# A nanobody against a DUF721 domain-containing protein

A lysine near the end of a helix was the most distinctive residue of this site, with the starting nanobody's CDR2 wrapped around it. The target was a DUF721 domain-containing protein from Candidatus Niyogibacteria. All structures were modelled, and every verdict on binding was a prediction drawn from the modelled interface, not a measurement.

Target sequence: MSFKKIFELLERFENIKNHGSAVEKEVVGWCLKKTNLDPKEISIKVRRPNIIISTRSASAKTVIFTAQNSLFKELRDKFGEKAPEKILFK

Starting nanobody: QVQLVESGGGSAQPGGSLRLSCAVSGSLSGLVYVGWFRQAPGKQRELVARIFADDDTINYADSVKGRFTISRDNGWNTVYLQSNSLKPEDSAVYYCNVLKDTGIPVTFDDYWGQGTQVTVSS

Here is the predicted structure of the unmutated complex.
Amino acid sequence: MSFKKIFELLERFENIKNHGSAVEKEVVGWCLKKTNLDPKEISIKVRRPNIIISTRSASAKTVIFTAQNSLFKELRDKFGEKAPEKILFK
Amino acid sequence: QVQLVESGGGSAQPGGSLRLSCAVSGSLSGLVYVGWFRQAPGKQRELVARIFADDDTINYADSVKGRFTISRDNGWNTVYLQSNSLKPEDSAVYYCNVLKDTGIPVTFDDYWGQGTQVTVSS
Repeated sequence: MSFKKIFELLERFENIKNHGSAVEKEVVGWCLKKTNLDPKEISIKVRRPNIIISTRSASAKTVIFTAQNSLFKELRDKFGEKAPEKILFK
Repeated sequence: QVQLVESGGGSAQPGGSLRLSCAVSGSLSGLVYVGWFRQAPGKQRELVARIFADDDTINYADSVKGRFTISRDNGWNTVYLQSNSLKPEDSAVYYCNVLKDTGIPVTFDDYWGQGTQVTVSS
């Protein structure tokens, strides 16, 4: 395996990692703007194609679920086909 | 790394007004929002208002909508809460709060001021 191939693999790994973090930031920001939650009251992980959301707030879950189409539109506009496709509540 | 100093608290009559100020100093790299929370005796701390740094989106608690206005200067050095039509239920310690995103992976740092007392007579 050439040095060029190794570099390309490392670059692809960094892009995947950075893309996932950018998606998580976008989802966290959107959730905070839609709810009155403190950040410590909600946990968000992105494991494509899923967004995993954990919160003790039933009302926040309802708000997020009801408004989720706007989130997915924003994510698709910003991230294209790599955008997550589904919210799972934990 | 961020210091917050509130001012402008005090006593008011019902229907009166107060303008709270928060002086923000230190690094604002990764700023998510600046806002105001309040805590009355025996109650949990609650959001009053916050402004998001990326697009100036503002949240207000339902209890203050139409009465309170949050604003900021261009540099985020001062954030204000104009509190109008005050009610006894608005009596609380008001805290300035900064949330930063400082990590990869994403982590959040909360910063809080010491608080300023607002007392609205009953």

Numbering runs sequentially along each chain, and residues belong to the nanobody unless marked as the target's. That lysine, target K33, formed salt bridges with D54 and D55 and lay against F52 and T57. Nearby, R50 hydrogen-bonded to the target's backbone, while CDR3 met target K25, V28 and P39. Each mutant was built from and compared with the reference, the best design so far.

## Mutant 1

R50→W replaced the arginine bonded to the backbone of target L32, T35 and L37. F52→E replaced a ring resting on target L32 and K33, and D110→K reversed a negative charge near target D38. The mutant underperformed badly in silico and could not be placed reliably. Tryptophan could hardly have reproduced arginine's spread of hydrogen bonds, although the three substitutions were not separated.

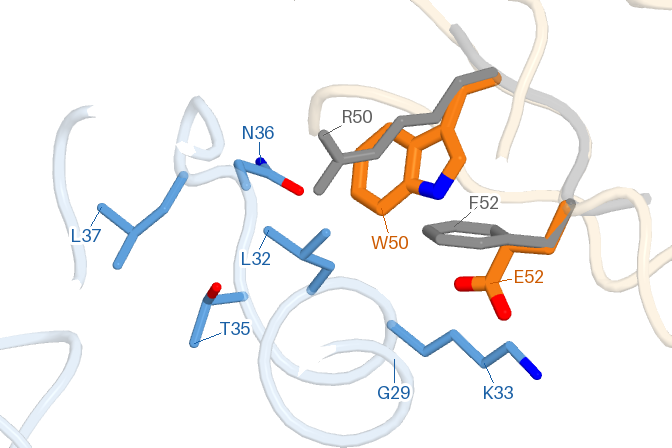
R50→W and F52→E laid onto the earlier pose near target L32, K33, T35 and L37, with old side chains gray, new ones orange and target residues blue. In every panel, a dashed line is a polar contact in that particular model; the text counts only contacts that most of the models share.

## Mutant 2

F52→Q and T57→E altered two residues lying against target K33, and D101→W removed the salt bridge to target K25. The combination was computed to be highly unfavorable, and no trustworthy pose emerged. Trading nonpolar surface for polar groups in CDR2 may have contributed.

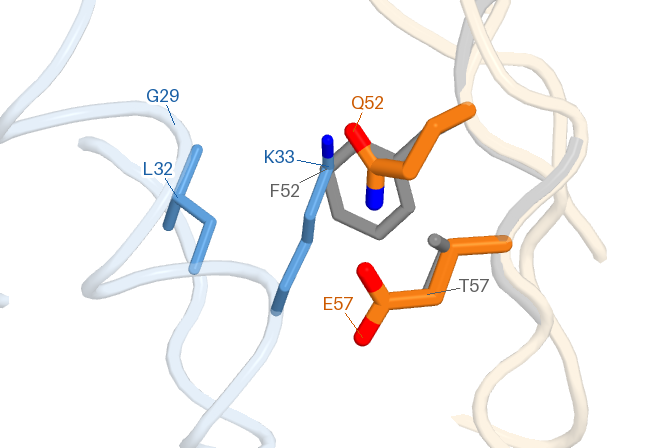
F52→Q and T57→E laid onto the earlier pose beside target G29, L32 and K33.

## Mutant 3

F52→Y added a hydroxyl to the ring on target L32 and K33, while I104→Q changed a CDR3 residue with no steady partner. This was a much poorer predicted binder. Y52 kept both contacts, Q104 reached target N18, and R50 exchanged its bond to the backbone of target T35 for one to N36. The hydroxyl may have disturbed that cluster, but the contacts did not explain so large a drop.

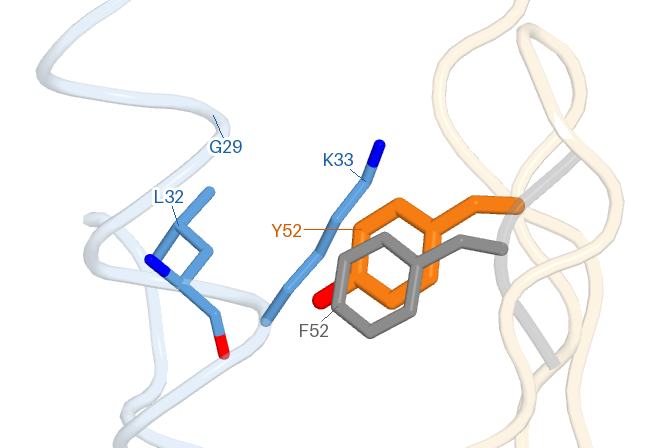
F52→Y beside target G29, L32 and K33.

## Mutant 4

P105→G replaced a CDR3 proline that made no steady contact, and F108→Y added a hydroxyl to the ring on target V28. The modelled interface improved, and this mutant became the reference. Y108 stayed on target V28, and the G105 backbone hydrogen-bonded to target K25. Added flexibility may have let the loop settle there, though either substitution could have supplied the gain.

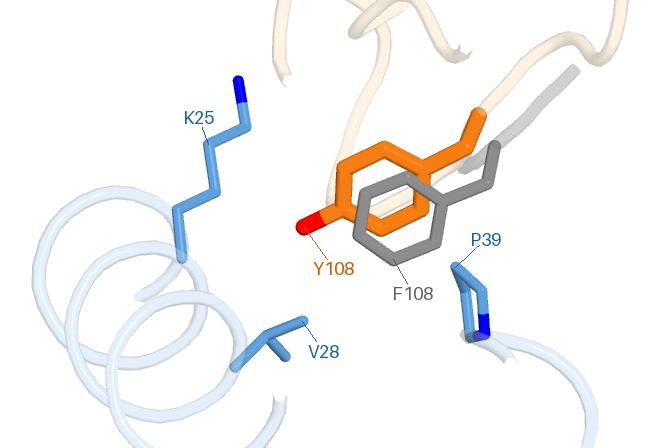
F108→Y with target K25, V28 and P39.

## Mutant 5

N59→D charged a residue bonded to the backbone of target K33. D101→N neutralized the partner of target K25, and G105→A added a methyl where the backbone met that lysine. Predicted binding fell sharply, leaving no dependable pose. Aspartate cannot donate a side-chain hydrogen bond as asparagine does, one plausible cost among three.

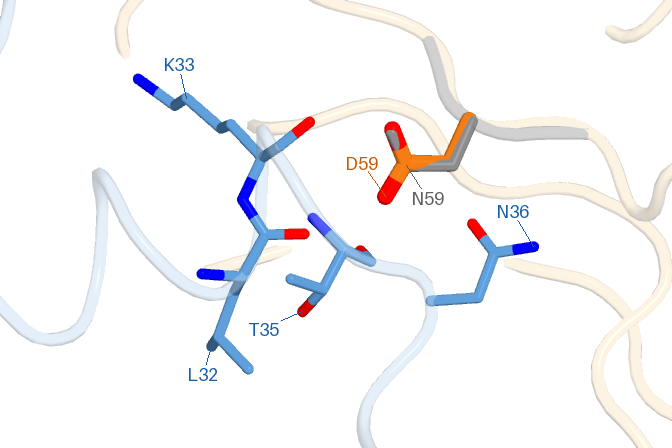
N59→D laid onto the earlier pose near target L32, K33, T35 and N36.

## Mutant 6

F52→I replaced the ring on target L32 and K33, N59→L the amide bonded to that lysine's backbone, and L99→I the leucine on target P39. The mutant underperformed in silico. Both isoleucines kept their partners, and L59 lay against target T35 and N36. However, the position 59 hydrogen bond vanished, as did one from the Y60 backbone to target N36, and nonpolar contact apparently did not compensate.

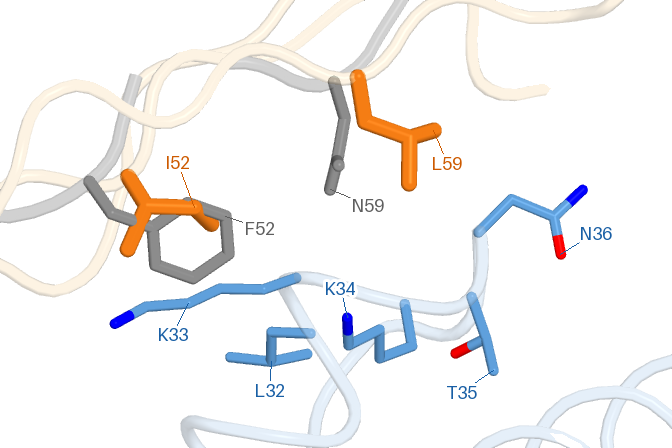
N59→L and F52→I along target L32 through N36.

## Mutant 7

Y33→F removed the hydroxyl from a CDR1 residue grazing target L32 and P39, and Y108→I replaced the ring on target V28. The modelled interface deteriorated greatly. F33 rested on target P39, but I108 found no steady partner, and both G105 and V106 lost target K25. The shorter, branched side chain may have left CDR3 unsupported.

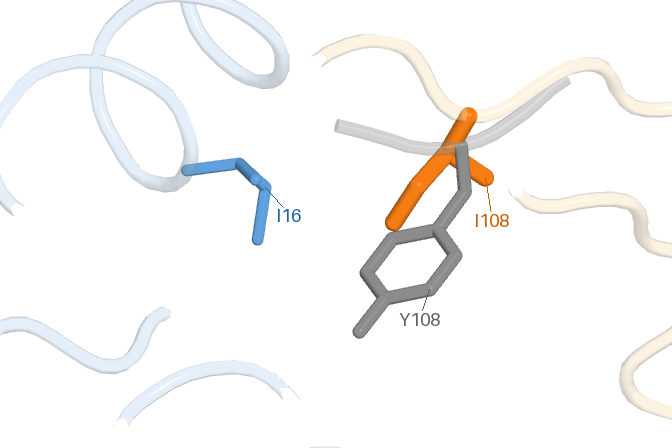
Y108→I near target I16, with the old binder laid onto the new pose.

## Mutant 8

F52→L put an aliphatic side chain in place of the ring on target L32 and K33, and D101→F replaced the salt bridge to target K25. Predicted binding was essentially unchanged, and the reference was kept. L52 held both contacts, F101 covered target K25 and V28, and Y108 moved from target V28 to P39. New nonpolar packing may have offset the loss of the salt bridge and of hydrogen bonds from N59 and G105.

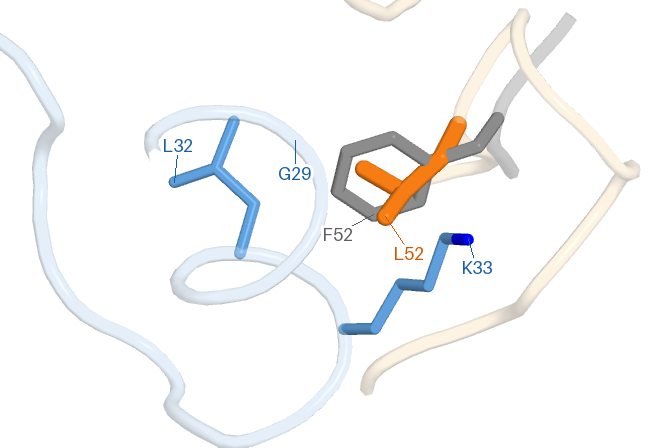
F52→L beside target G29, L32 and K33.

## Mutant 9

D56→G changed a residue without steady contacts, G105→Y enlarged the glycine bonded to target K25, and Y108→F restored the original ring on target V28. The result was a poorer predicted binder. F108 kept its partner, but Y105 only brushed target E14, N18, S21 and K25, while V106 lost target K25 and Y60 lost target N36. The added bulk seemed to loosen existing contacts without securing new ones.

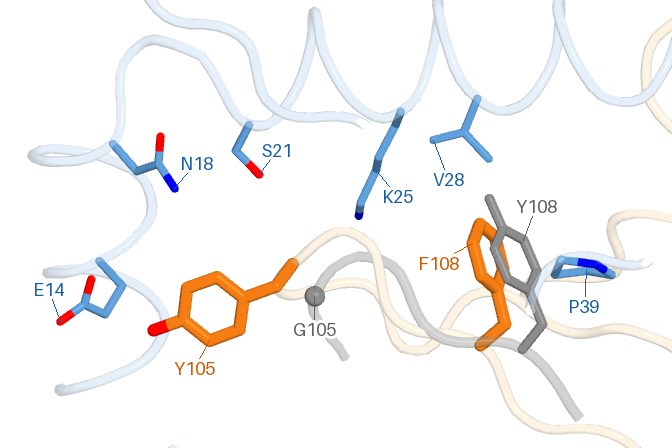
G105→Y and Y108→F with target E14, N18, S21, K25, V28 and P39.

## Mutant 10

R50→Q shortened and neutralized the residue bonded to the backbone of target L32, T35 and L37. V106→I enlarged a valine lying on target S21, E24 and K25. This pair was computed to be strongly unfavorable, with no reliable pose. Glutamine probably lacked arginine's reach and multiple donors, though I106 may also have interfered.

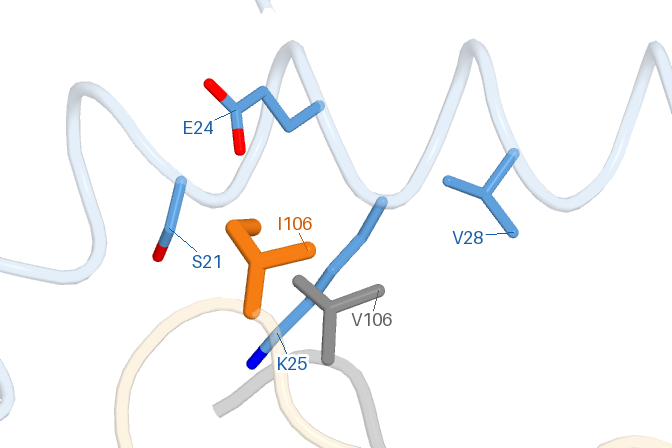
V106→I near target S21, E24, K25 and V28.

## Mutant 11

T57→S trimmed a methyl from the residue against target K33, while D101→S and G105→M altered two partners of target K25. The mutant underperformed by a wide margin in silico. The serines only skimmed their lysines, and M105 scarcely reached target S21. Unlike F101, S101 offered little packing in exchange for the salt bridge, which may have mattered.

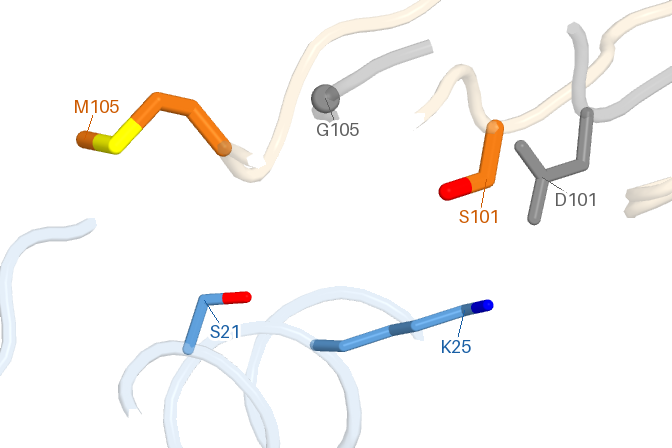
G105→M and D101→S near target S21 and K25.

## Mutant 12

T57→H placed a ring at the contact with target K33, V106→G removed the side chain on target S21, E24 and K25, and Y108→F dropped the hydroxyl near target V28. The modelled interface deteriorated. H57 gained a bond to the backbone of target K33 and F108 stayed put, but G106 only grazed target E24, and G105 lost its hydrogen bond. The CDR3 losses probably outweighed the CDR2 gain.

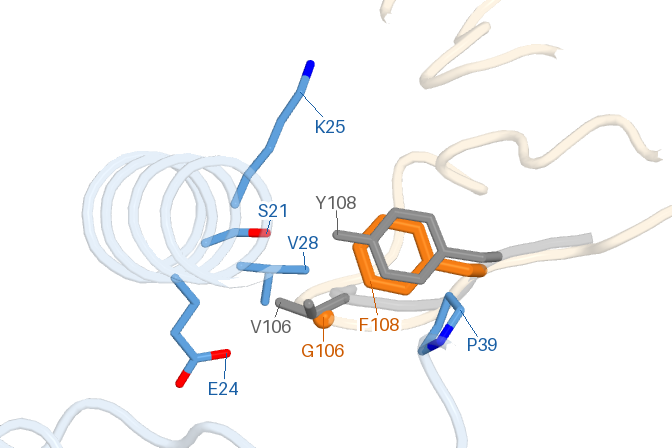
V106→G and Y108→F with target S21, E24, K25, V28 and P39.

## Mutant 13

D101→E lengthened the acid paired with target K25, and V106→D charged the valine on target S21, E24 and K25. A far poorer predicted binder resulted. E101 kept the salt bridge, but D106 sat near the negative charge of target E24, making repulsion a likely cause. Hydrogen bonds from R50 to target T35 and from G105 to target K25 also disappeared.

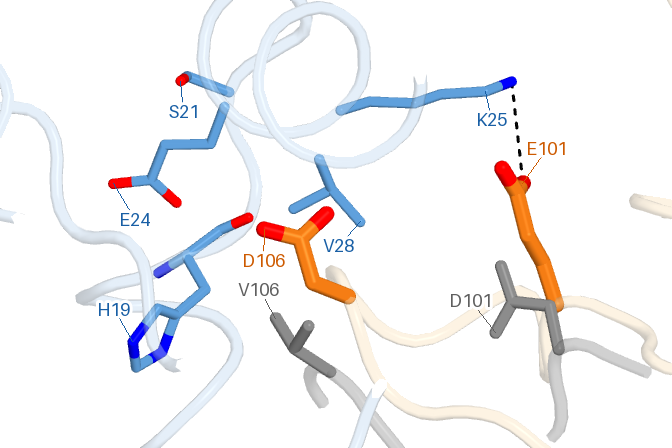
V106→D and D101→E near target H19, S21, E24, K25 and V28.

## Mutant 14

R50→K kept the positive charge facing the backbone of target L32, T35 and L37. F52→I replaced the ring on target L32 and K33, and V106→K the valine beside target E24 and K25. The set was computed to be very unfavorable. The pose shifted: K50 missed target L37, I52 lost target L32, K106 hardly met target K25, and D55 and T57 released target K33. Framework R45 gained a salt bridge to target D38, apparently too little to offset the loosened CDR2.

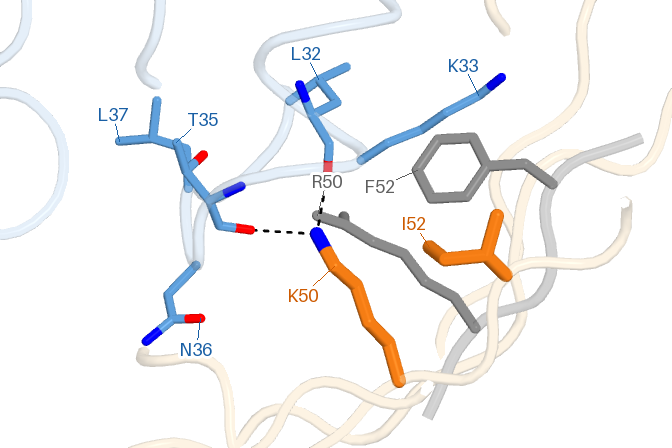
R50→K and F52→I with target L32, K33, T35, N36 and L37.

## Mutant 15

F52→N replaced the ring on target L32 and K33, G103→D changed a glycine grazing target K25, and Y108→R replaced the ring on target V28. In silico, this mutant underperformed severely and found no convincing pose. Losing two aromatic contacts to polar side chains was a plausible reason.

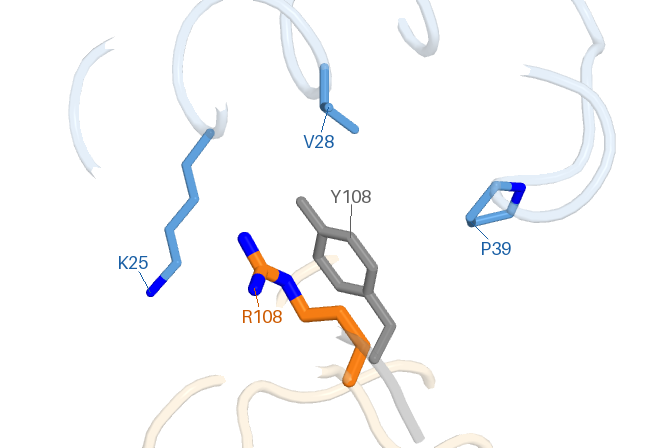
Y108→R laid onto the earlier pose near target K25, V28 and P39.

## Mutant 16

G105→I replaced the glycine bonded to target K25, V106→T the valine on target S21, E24 and K25, and Y108→L the ring on target V28. The mutant was a poorer predicted binder. I105 only brushed target S21, T106 kept just target K25, and L108 skimmed target V28 and P39. New contacts from Y33 and F37 to target P39 and D38 seemingly could not make up for a looser CDR3.

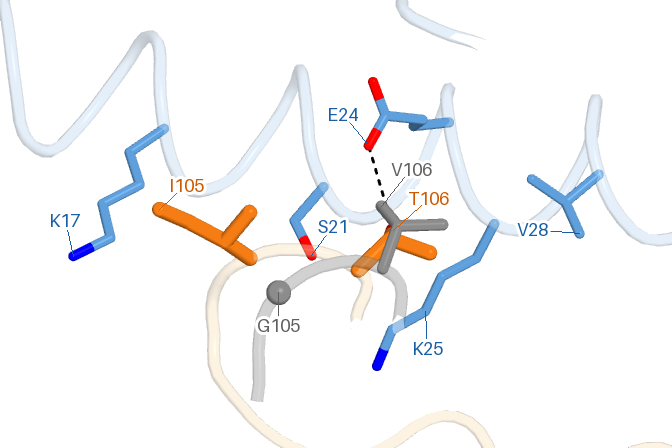
V106→T and G105→I near target K17, S21, E24, K25 and V28.

## Mutant 17

F52→L and Y108→L exchanged the rings on target L32 and K33 and on target V28 for leucines. The modelled interface deteriorated drastically, and no pose was credible. Each leucine had appeared before in a mutant that held a pose, so removing both rings together may have been too much.

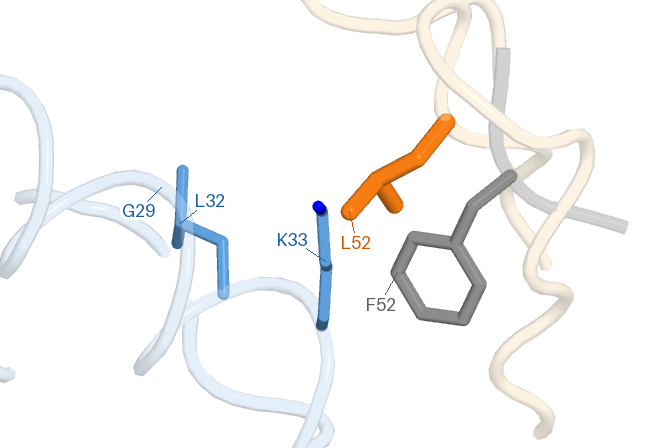
F52→L beside target G29, L32 and K33.

## Mutant 18

T102→S changed a residue with no steady contact, G105→L replaced the glycine bonded to target K25, and D110→R reversed the negative charge near target D38. The mutant outperformed the reference in silico and replaced it.

The pose shifted. S102 and L105 made no steady contact, but R110 formed salt bridges with target E14 and D38 and lay against target I16, despite the nearby positive charge of target K40. V106 and Y108 left target K25 and V28, and the backbones of V106, Y108 and R110 hydrogen-bonded to those of target N18, I16 and E14, much as paired strands do. Charge complementarity and this pairing probably drove the gain, although no substitution was tested alone.

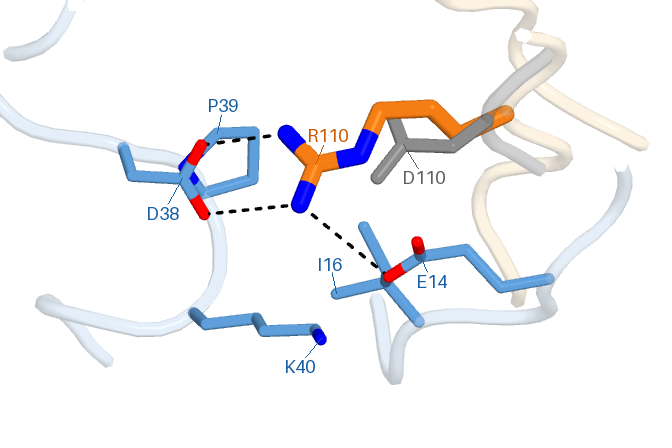
D110→R with target E14, I16, D38, P39 and K40, the old binder laid onto the new pose.

## The overall best design

Mutant 18 was the overall best, a far better predicted binder than the start, with a confidently modelled interface. It carried T102→S, P105→L (by way of glycine), F108→Y and D110→R.

Final nanobody: QVQLVESGGGSAQPGGSLRLSCAVSGSLSGLVYVGWFRQAPGKQRELVARIFADDDTINYADSVKGRFTISRDNGWNTVYLQSNSLKPEDSAVYYCNVLKDSGILVTYDRYWGQGTQVTVSS

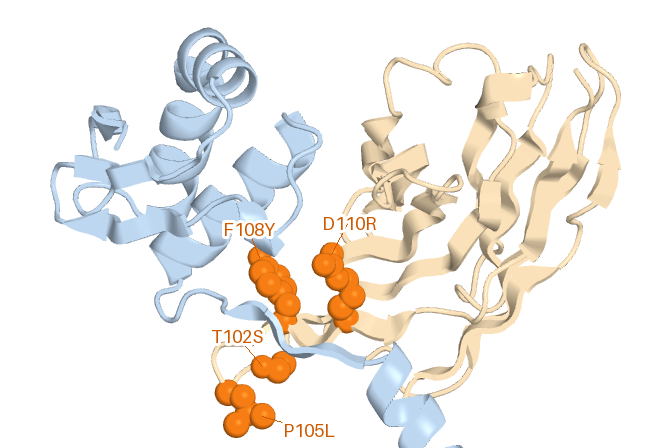
The whole final complex, with the target pale blue, the binder pale orange and side chains differing from the start as orange spheres.

## What the target wanted

The predictions favored a conserved grip on the target's helix end. This needed arginine at 50 for the backbone of target L32, T35 and L37, and acids at 54 and 55, with T57 and N59, around target K33. Position 52 suited phenylalanine; leucine was tolerated only alongside F101. Every mutant that replaced R50 or put a polar group at 52 fared far worse, though always with other substitutions present.

In CDR3, the predictions favored an aromatic at 108, valine at 106, leucine at 99 on target P39, and either aspartate or phenylalanine at 101 against target K25. Mutants with a charge at 106 or no ring at 108 did poorly, and position 105 showed no simple size rule.

The best model extended along the target's strand. Y108 lay on target I16, N18 and P39, D109 and Y111 on target F13, and framework W112 and Q114 on target R12. Within that arrangement, the predictions favored arginine over an acid at 110, between target E14 and D38.